# Mutating a minibinder against an Alg14-like protein

The starting design is a 69-residue minibinder with three helices, set against an Alg14-like oligosaccharide biosynthesis protein from Desulfacinum.

Target: MERHKGRRKRLLVTLAGGGFFWETVALLSQFDKRFCYHYLTTRPLPRSLEQLGIPKGTEHRVTSLTRLGRSLKRQAGEDLLRSLWEVGRVMRRVDPDVVITVGSSLAVPLCLWARLMGRETIFVESITRVTVPSRTGRILDFFRLCDGLYVQWPESTGMYRNALYGGNVL

Starting design: MSLAEKFEKEAKENIKEYYDENISDEEAEKIFKLRKERAKKMDPELFKKAKKNLAEKLKKKYGLDGDDD

Here is the predicted structure of the unmutated complex.
């Protein structure tokens, strides 16, 4: 009963390393500051959230990586199981209304938990993927694990059954 | 450094971690080259509008448009 629509929406946004990090920063710099922000981080931030120009929020660190690009499927499955447990603890603690991931394969365990919890999920394919789908995107699309699968190039929409062209963040 | 420049510097890290740990540097470079080639062909005004459209679509979808305040 007390979890009614009058409270601010809680967003859990991944801040994964490498290029995904900067794509996410670019996206969030345009977001409404009135959301309640939580960040799933995989590395120490290079600057404060304020210096990055993104909304203030709470950081939650995870050490597991969901390395879907591994040549051995057994190792990829092992990474997924490890990240499921660690990510699940964060999902339980944060209890987000919406989960947003840009590029990162952490989207897989995040979307699995969000679906079990009945929460909205958004995956934005990295700007590096123009004509070749990511393994993350293929998994999310095939199993319909996210509520919004966005691509950053018009020609990328044909890579998936349920993708929408949403524009470029950079 | 701009966000795009920071992205370019760090984007290759993601390849082995998330895409294919055995991908060659040459193949990875082709991926980034294709992105840059496509960006050059886009209308600059469409590119700017597209950048804002994604953020606006997500804000409107979740009822977080700031117009009411």
């Amino acid at each position: 009963m007390e979890r009614h629509k009058g409270r601010r929406k809680r967003l859990l946004v991944t801040l994964a390393g490498g290029g995904f990090f900067w794509e996410t920063v670019a996206l969030l710099s345009q977001f409404d500051k009135r959301f309640c922000y939580h960040y799933l981080t995989t590395r120490p931030l290079p600057r404060s959230l304020e210096q990055l120009g993104i909304p203030k929020g709470t950081e939650h660190r995870v050490t597991s990586l969901t390395r879907l690009g591994r040549s051995l499927k057994r190792q990829a499955g092992e990474d997924l199981l490890r990240s499921l447990w660690e990510v699940g603890r964060v999902m339980r603690r944060v209890d987000p209304d919406v989960v947003i991931t840009v590029g990162s394969s952490l989207a897989v365990p995040l979307c699995l938990w969000a679906r079990l919890m009945g929460r909205e999920t958004i995956f934005v394919e990295s700007i590096t993927r123009v004509t070749v789908p990511s393994r993350t995107g293929r998994i999310l699309d095939f199993f319909r694990l996210c509520d919004g699968l966005y691509v950053q190039w018009p020609e990328s929409t044909g890579m998936y059954r349920n993708a929408l062209y949403g524009g470029n963040v950079l | 450094m701009s966000l795009a420049e920071k992205f370019e510097k760090e984007a290759k890290e993601n390849i082995k971690e998330y895409y294919d740990e055995n991908i060659s540097d040459e193949e990875a470079e082709k991926i980034f080259k294709l992105r840059k080639e496509r960006a050059k062909k886009m209308d600059p005004e469409l590119f700017k509008k597209a950048k804002k459209n994604l953020a606006e679509k997500l804000k409107k979808k979740y009822g977080l448009d700031g117009d009411d305040d």

Helix 1 lies against the target's Trp22 and Glu23, and the following loop reaches target Arg129. Helix 2 covers target Val130 and Trp153, while helix 3 runs along a largely hydrophobic patch including target Leu27, Phe31 and Tyr150. All structures and binding outcomes here come from computation, not experiment. Each trial mutates the current lead, initially the starting design.

## Trial 1

Q: What does K6Q + Y62M do?

A: Predicted affinity is essentially unchanged, so neither mutation is kept. Gln6 still touches target Trp22 and removes a positive charge near target Arg47. Met62 gives up a hydrogen bond to target Glu120 but reaches more hydrophobic residues, including target Leu11 and Ile100. Gains and losses may cancel.

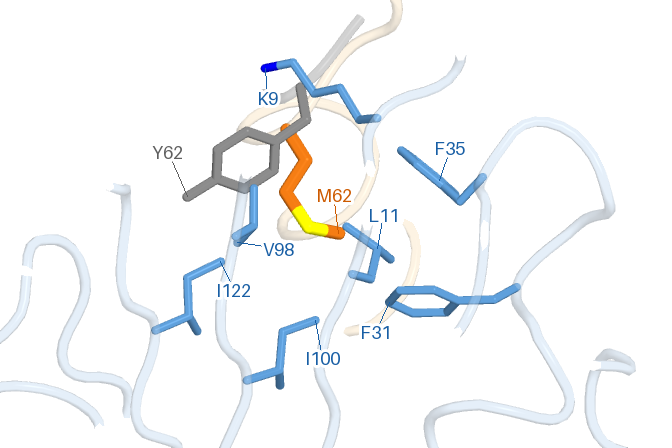
Y62M near target Leu11, Phe35 and Ile100, with the old side chain gray, the new one orange and target residues blue. Each close-up shows one of several predicted models, with close polar atoms joined by dashes; some don't hold up in repeat predictions, and the text doesn't count them.

## Trial 2

Q: How does A11F + N14D + A50G compare?

A: It is superior by the score and becomes the current lead. In helix 1, two marginal positions engage: Phe11 rests on target Thr128, and Asp14 forms a salt bridge with target Arg43. In helix 3, Gly50 trades contact with target Gly167 for a backbone hydrogen bond to target Asn168, perhaps because glycine allows a closer approach. Any of the three could contribute.

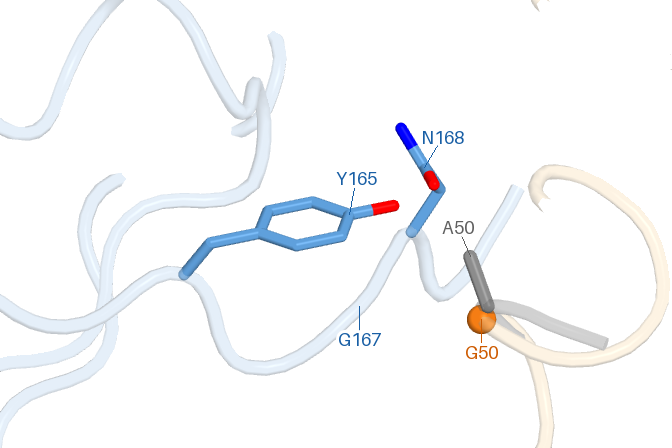
A50G beside target Gly167 and Asn168.

## Trial 3

Q: What follows from L3M + E10N in helix 1?

A: Predicted affinity decreases sharply, and no reliable binding arrangement emerges. In the current lead, Leu3 and Glu10 both touch target Trp22, with Glu10 also hydrogen-bonding to it. Flexible methionine and shorter asparagine may hold that ring less well.

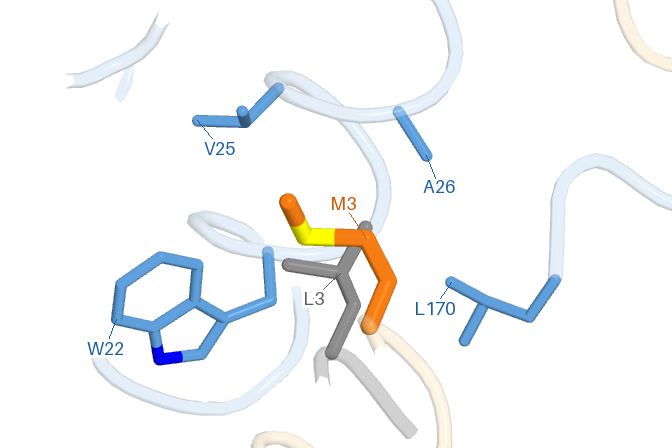
L3M with target Trp22, Ala26 and Leu170.

## Trial 4

Q: How does E21G + G50K fare?

A: It is far inferior by the score, and its placement is uncertain. Glycine cannot make the loop's salt bridge from Glu21 to target Arg129. Lysine also adds bulk where Gly50 meets the backbone of target Asn168, so either mutation could be responsible.

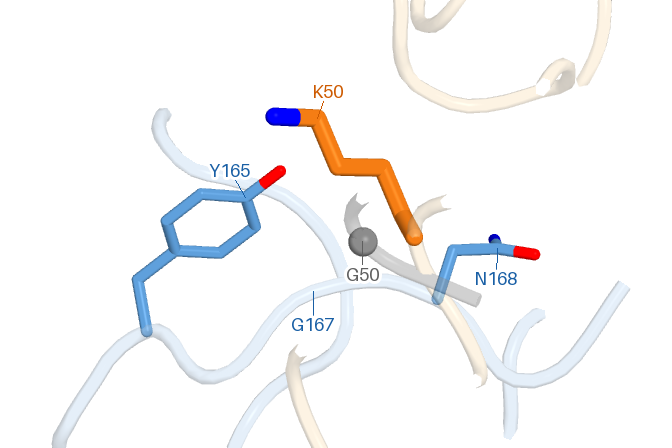
G50K near target Tyr165, Gly167 and Asn168.

## Trial 5

Q: What is the effect of E10D + Y18D + D20G?

A: Predicted affinity decreases, and the binder shifts. Shorter Asp10 loses target Trp22. Asp18 pairs with target Arg129 but lacks the tyrosine's hydrogen bonds to target Thr42 and Arg43. Gly20 abandons the aspartate's links to target Arg129, Arg135 and Thr136. One new salt bridge apparently cannot replace this network.

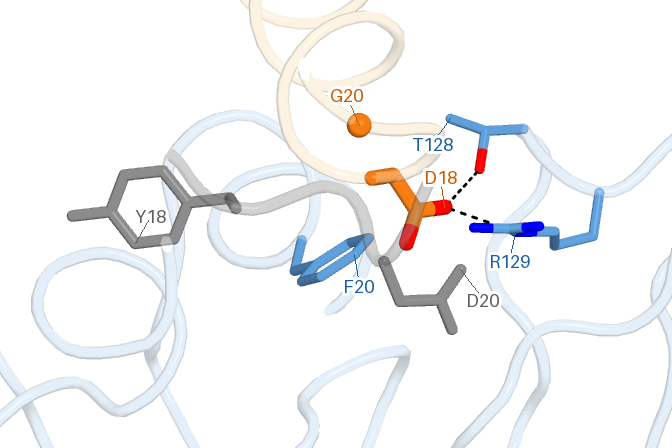
Y18D + D20G near target Thr128 and Arg129, with the old binder laid onto the new pose.

## Trial 6

Q: Where does F11L + D68W rank?

A: It is far inferior by the score, with no dependable pose. Leucine removes the aromatic ring lying on target Thr128, while tryptophan puts a large hydrophobic group in the tail, where Asp68 only grazes target Arg34. Their effects cannot be separated.

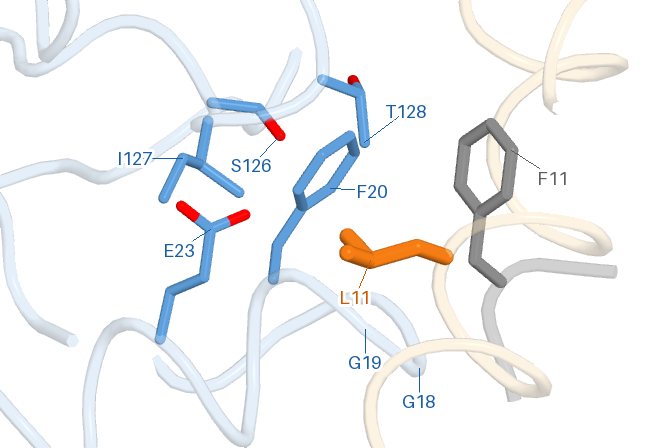
F11L near target Gly19, Ile127 and Thr128.

## Trial 7

Q: What happens with K52L + L54Y + Y62F in helix 3?

A: Predicted affinity decreases. Position 52 remains peripheral. Tyr54 keeps target Leu27 and reaches Val124, but loses target Tyr150 and the backbone hydrogen bond to Gly166. Phe62 lacks the hydroxyl that bonded to target Glu120. The binder's distant first loop also loses contacts, suggesting a subtly altered fit.

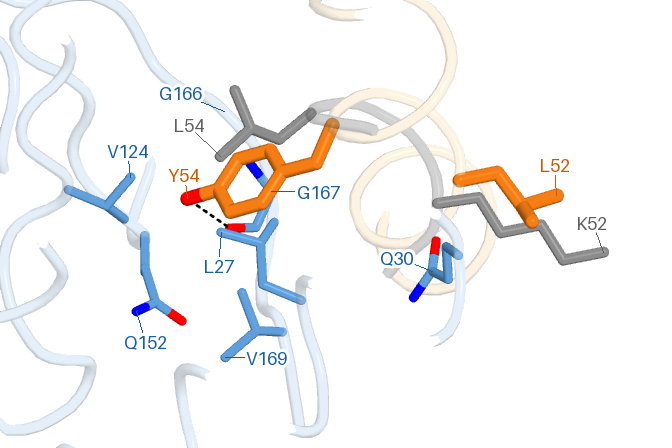
L54Y + K52L with target Leu27, Gln30, Val124 and Gly166.

## Trial 8

Q: How does M42F + L54E perform?

A: Predicted affinity decreases greatly, and the binder has no well-defined position. Glu54 introduces charge where leucine sits against target Leu27 and Tyr150, probably a costly burial. Rigid phenylalanine may also fit target Trp153 and Pro154 less well than Met42 does.

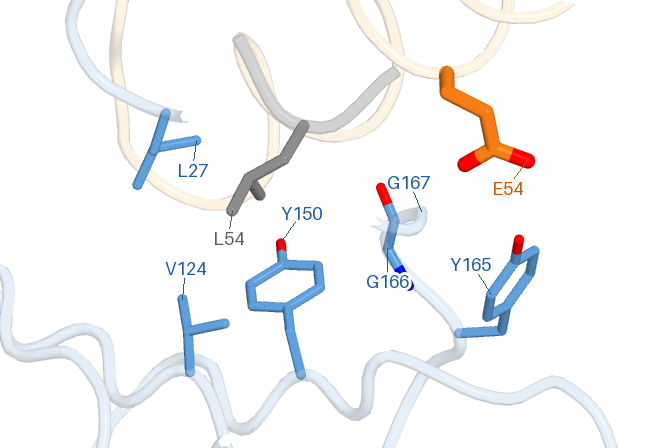
L54E near target Leu27 and Tyr150, with the variant laid onto the earlier design's pose.

## Trial 9

Q: What about N53H + L54E?

A: This pair is far inferior by the score, again without a trustworthy pose. Asn53 only brushes target Gly166 and Gly167. The shared L54E is therefore the likelier cause in both trials, although it is never tested alone.

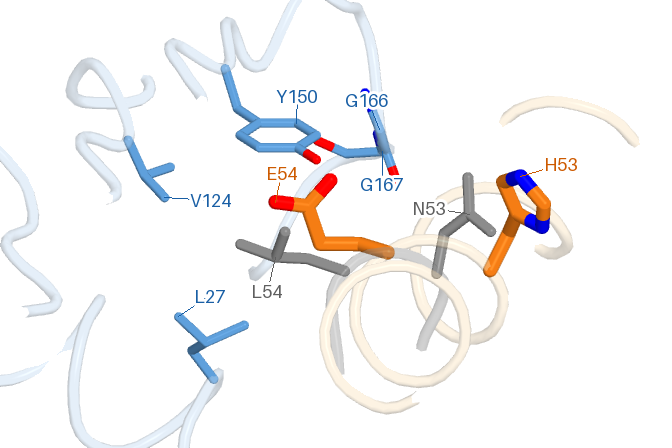
L54E + N53H near target Leu27, Tyr150 and Gly166.

## Trial 10

Q: What does E10R + F47I change?

A: Predicted affinity decreases. Arg10 reverses the charge and loses both the hydrogen bond and the packing with target Trp22. Smaller Ile47, in helix 3, scarcely reaches target Asn168, which phenylalanine leans on. The salt bridge from Asp14 to target Arg43 disappears too.

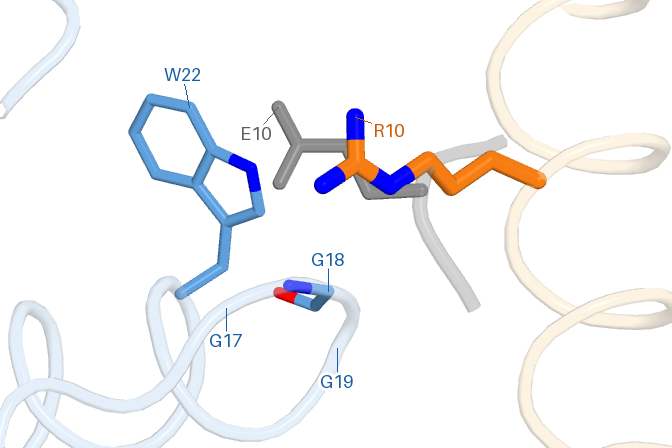
E10R with target Gly18 and Trp22.

## Trial 11

Q: How does F11L + K51M + A55F compare?

A: It is far inferior by the score, and the model cannot place it confidently. Lys51 makes little contact, but Ala55 sits against target Gln30 and Phe31, where a ring may not fit. F11L appears in a second large decline, which suggests, without proving, that Phe11 matters.

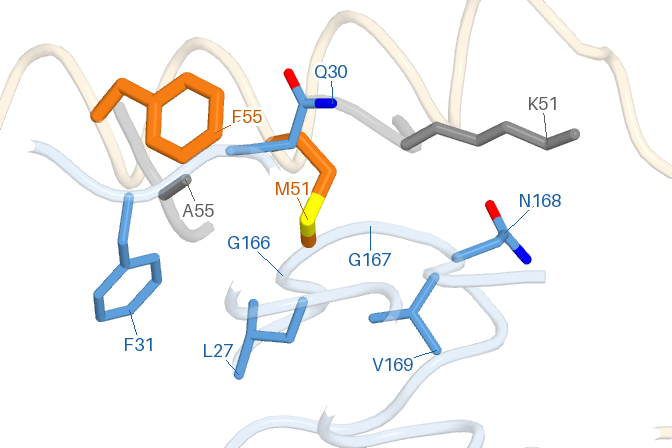
A55F + K51M near target Gln30, Phe31 and Asn168, with the variant laid onto the earlier design's pose.

## Trial 12

Q: What results from F7L + F47R?

A: Predicted affinity decreases, and the pose is uncertain. Phe7 spans target Gly19, Glu23, Ile127, Thr128 and Leu170, a site leucine may fill poorly. Arg47 replaces the ring against target Asn168 with a charged chain. This trial cannot tell which matters.

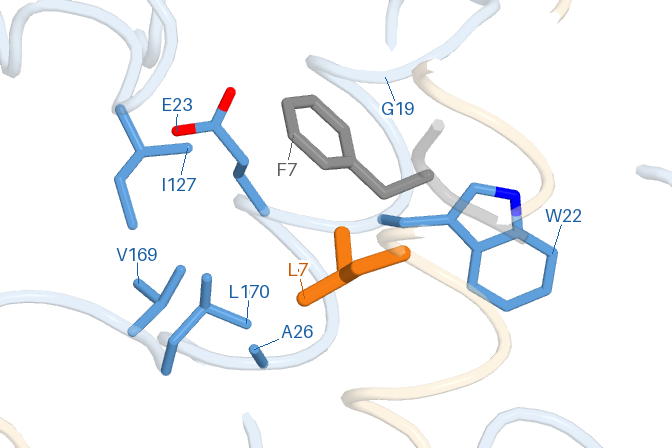
F7L among target Gly19, Glu23, Ile127 and Leu170.

## Trial 13

Q: How does F32E + F47L fare?

A: It is inferior by the score. In helix 2, Glu32 loses an already faint contact with target Thr128, while Leu47 still touches target Asn168. These small local changes explain little, though Asp14 also loses its salt bridge to target Arg43.

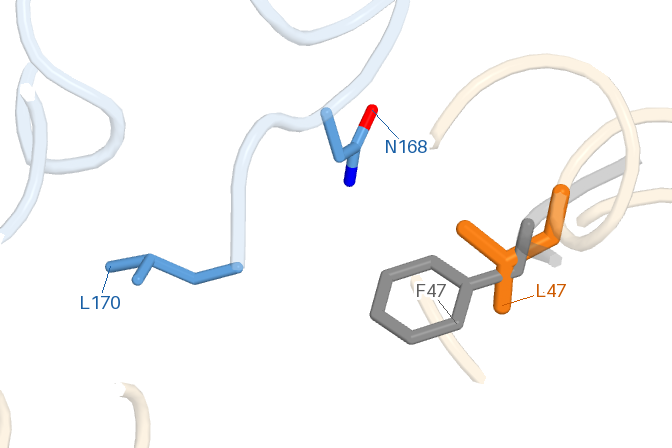
F47L beside target Asn168 and Leu170.

## Trial 14

Q: What does K6R + F7Y do in helix 1?

A: Predicted affinity decreases. Arg6 keeps the contact with target Trp22 and the like charge near target Arg47. Tyr7 gains target Trp22 but loses Thr128, and Asp14 again parts from target Arg43. The added hydroxyl may nudge the helix.

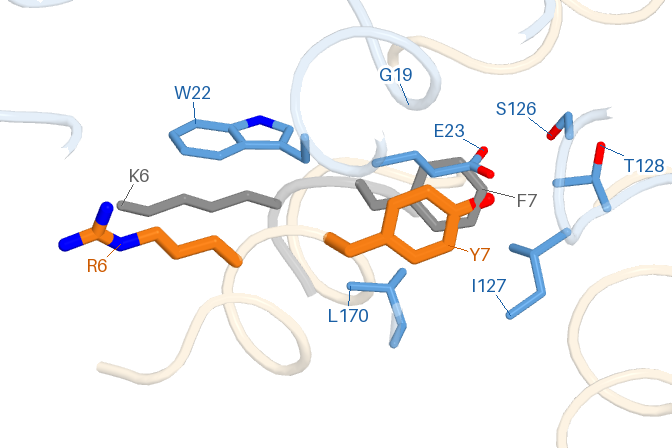
F7Y + K6R with target Trp22, Glu23 and Thr128.

## Trial 15

Q: Where does F47R + K51R rank?

A: It is superior by the score and becomes the current lead. Arg47 retains the packing on target Asn168 and adds hydrogen bonds to that residue and the backbone of target Leu170. Arg51, replacing a loosely engaged lysine, bonds to the target's Asn168 backbone. Long hydrogen-bond donors seem to suit this loop, casting suspicion on F7L in trial 12.

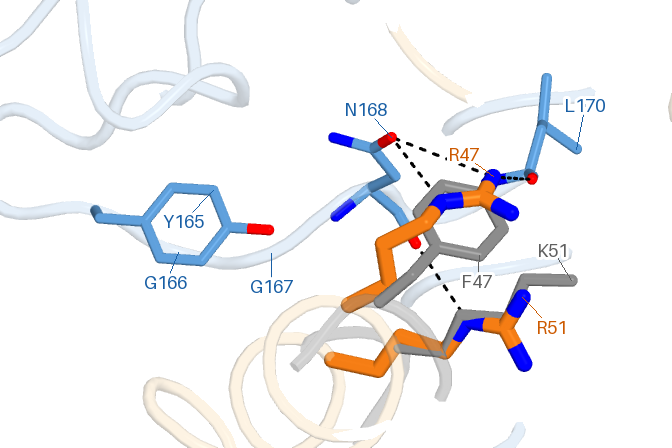
K51R + F47R alongside target Asn168 and Leu170.

## Trial 16

Q: What is the effect of F7H + L54M?

A: Predicted affinity increases, and both mutations join the current lead. His7 loses target Ile127 and Thr128 but, unlike phenylalanine, hydrogen-bonds to target Glu23. Met54 keeps target Leu27 and Tyr150, exchanges Phe31 and Ile122 for Val124 and Val169, and bonds backbone to backbone with target Gly166. Its flexible, uncharged chain may fit where tyrosine and glutamate seem not to. Meanwhile, the binder's Arg47 lets go of target Asn168.

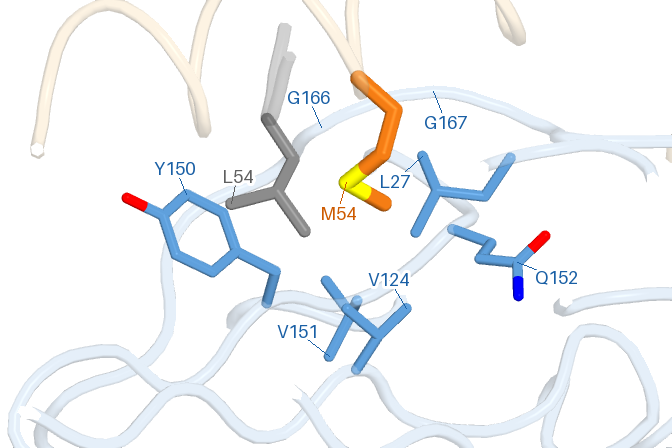
L54M near target Leu27, Val124 and Tyr150, with the old binder laid onto the new pose.

## Trial 17

Q: How does A39L + Y62A perform?

A: The pair is superior by the score and is kept. In helix 2, Leu39 offers a larger hydrophobic side chain to target Trp153. Tyr62 by now touches only target Ile122, whereas Ala62 contacts target Phe35 and Val98. Leu58 also reaches target Val124, so removing the ring may let helix 3 settle, though neither mutation is isolated.

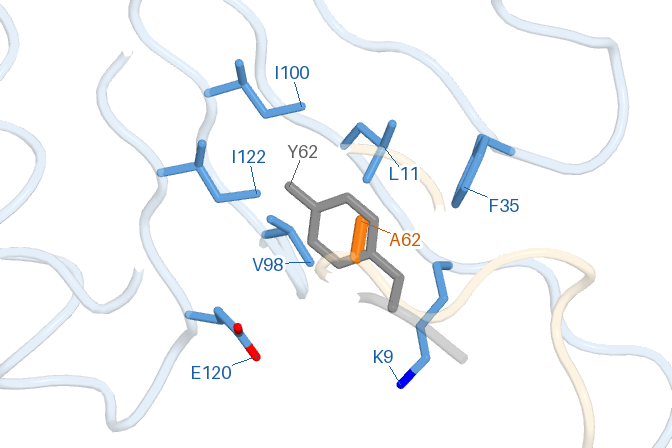
Y62A near target Phe35, Val98 and Ile122.

## The final design

The best design overall comes from trial 17 and carries F7H + A11F + N14D + A39L + F47R + A50G + K51R + L54M + Y62A. It is far superior to the start by the score, with a confidently predicted interface.

Final design: MSLAEKHEKEFKEDIKEYYDENISDEEAEKIFKLRKERLKKMDPELRKKGRKNMAEKLKKKAGLDGDDD

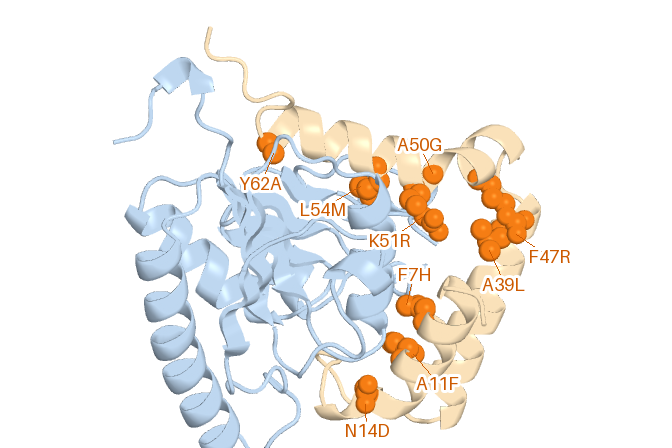
The final complex, with the target pale blue, the binder pale orange and side chains that differ from the start as orange spheres.

## What this target wants

Since mutations come in groups, these preferences are inferences. In helix 1, the predictions favor Leu3 and Glu10 against target Trp22, a hydrogen-bonding His7 beside target Glu23, aromatic Phe11 on target Thr128, and acidic Asp14 facing target Arg43. In the following loop, they favor Tyr18 bonding to target Thr42 and Arg43, with acidic Asp20 and Glu21 at target Arg129.

Along helix 2 and just beyond, the favored design covers target Trp153 with hydrophobic Leu39 and Met42, while Arg38 pairs with target Glu155. In helix 3, it places Gly50 and Arg51 by the target's Asn168 loop, hydrophobic Met54 and Leu58 over target Leu27, Val124 and Tyr150, and small alanines at 55 and 62. Its Arg47 ends up without a steady contact.

The predictions argue against charge or an aromatic ring at binder position 54, bulk at 50 or 55, leucine at 7 or 11, shortening Glu10 or reversing its charge, and stripping the first loop of its polar side chains.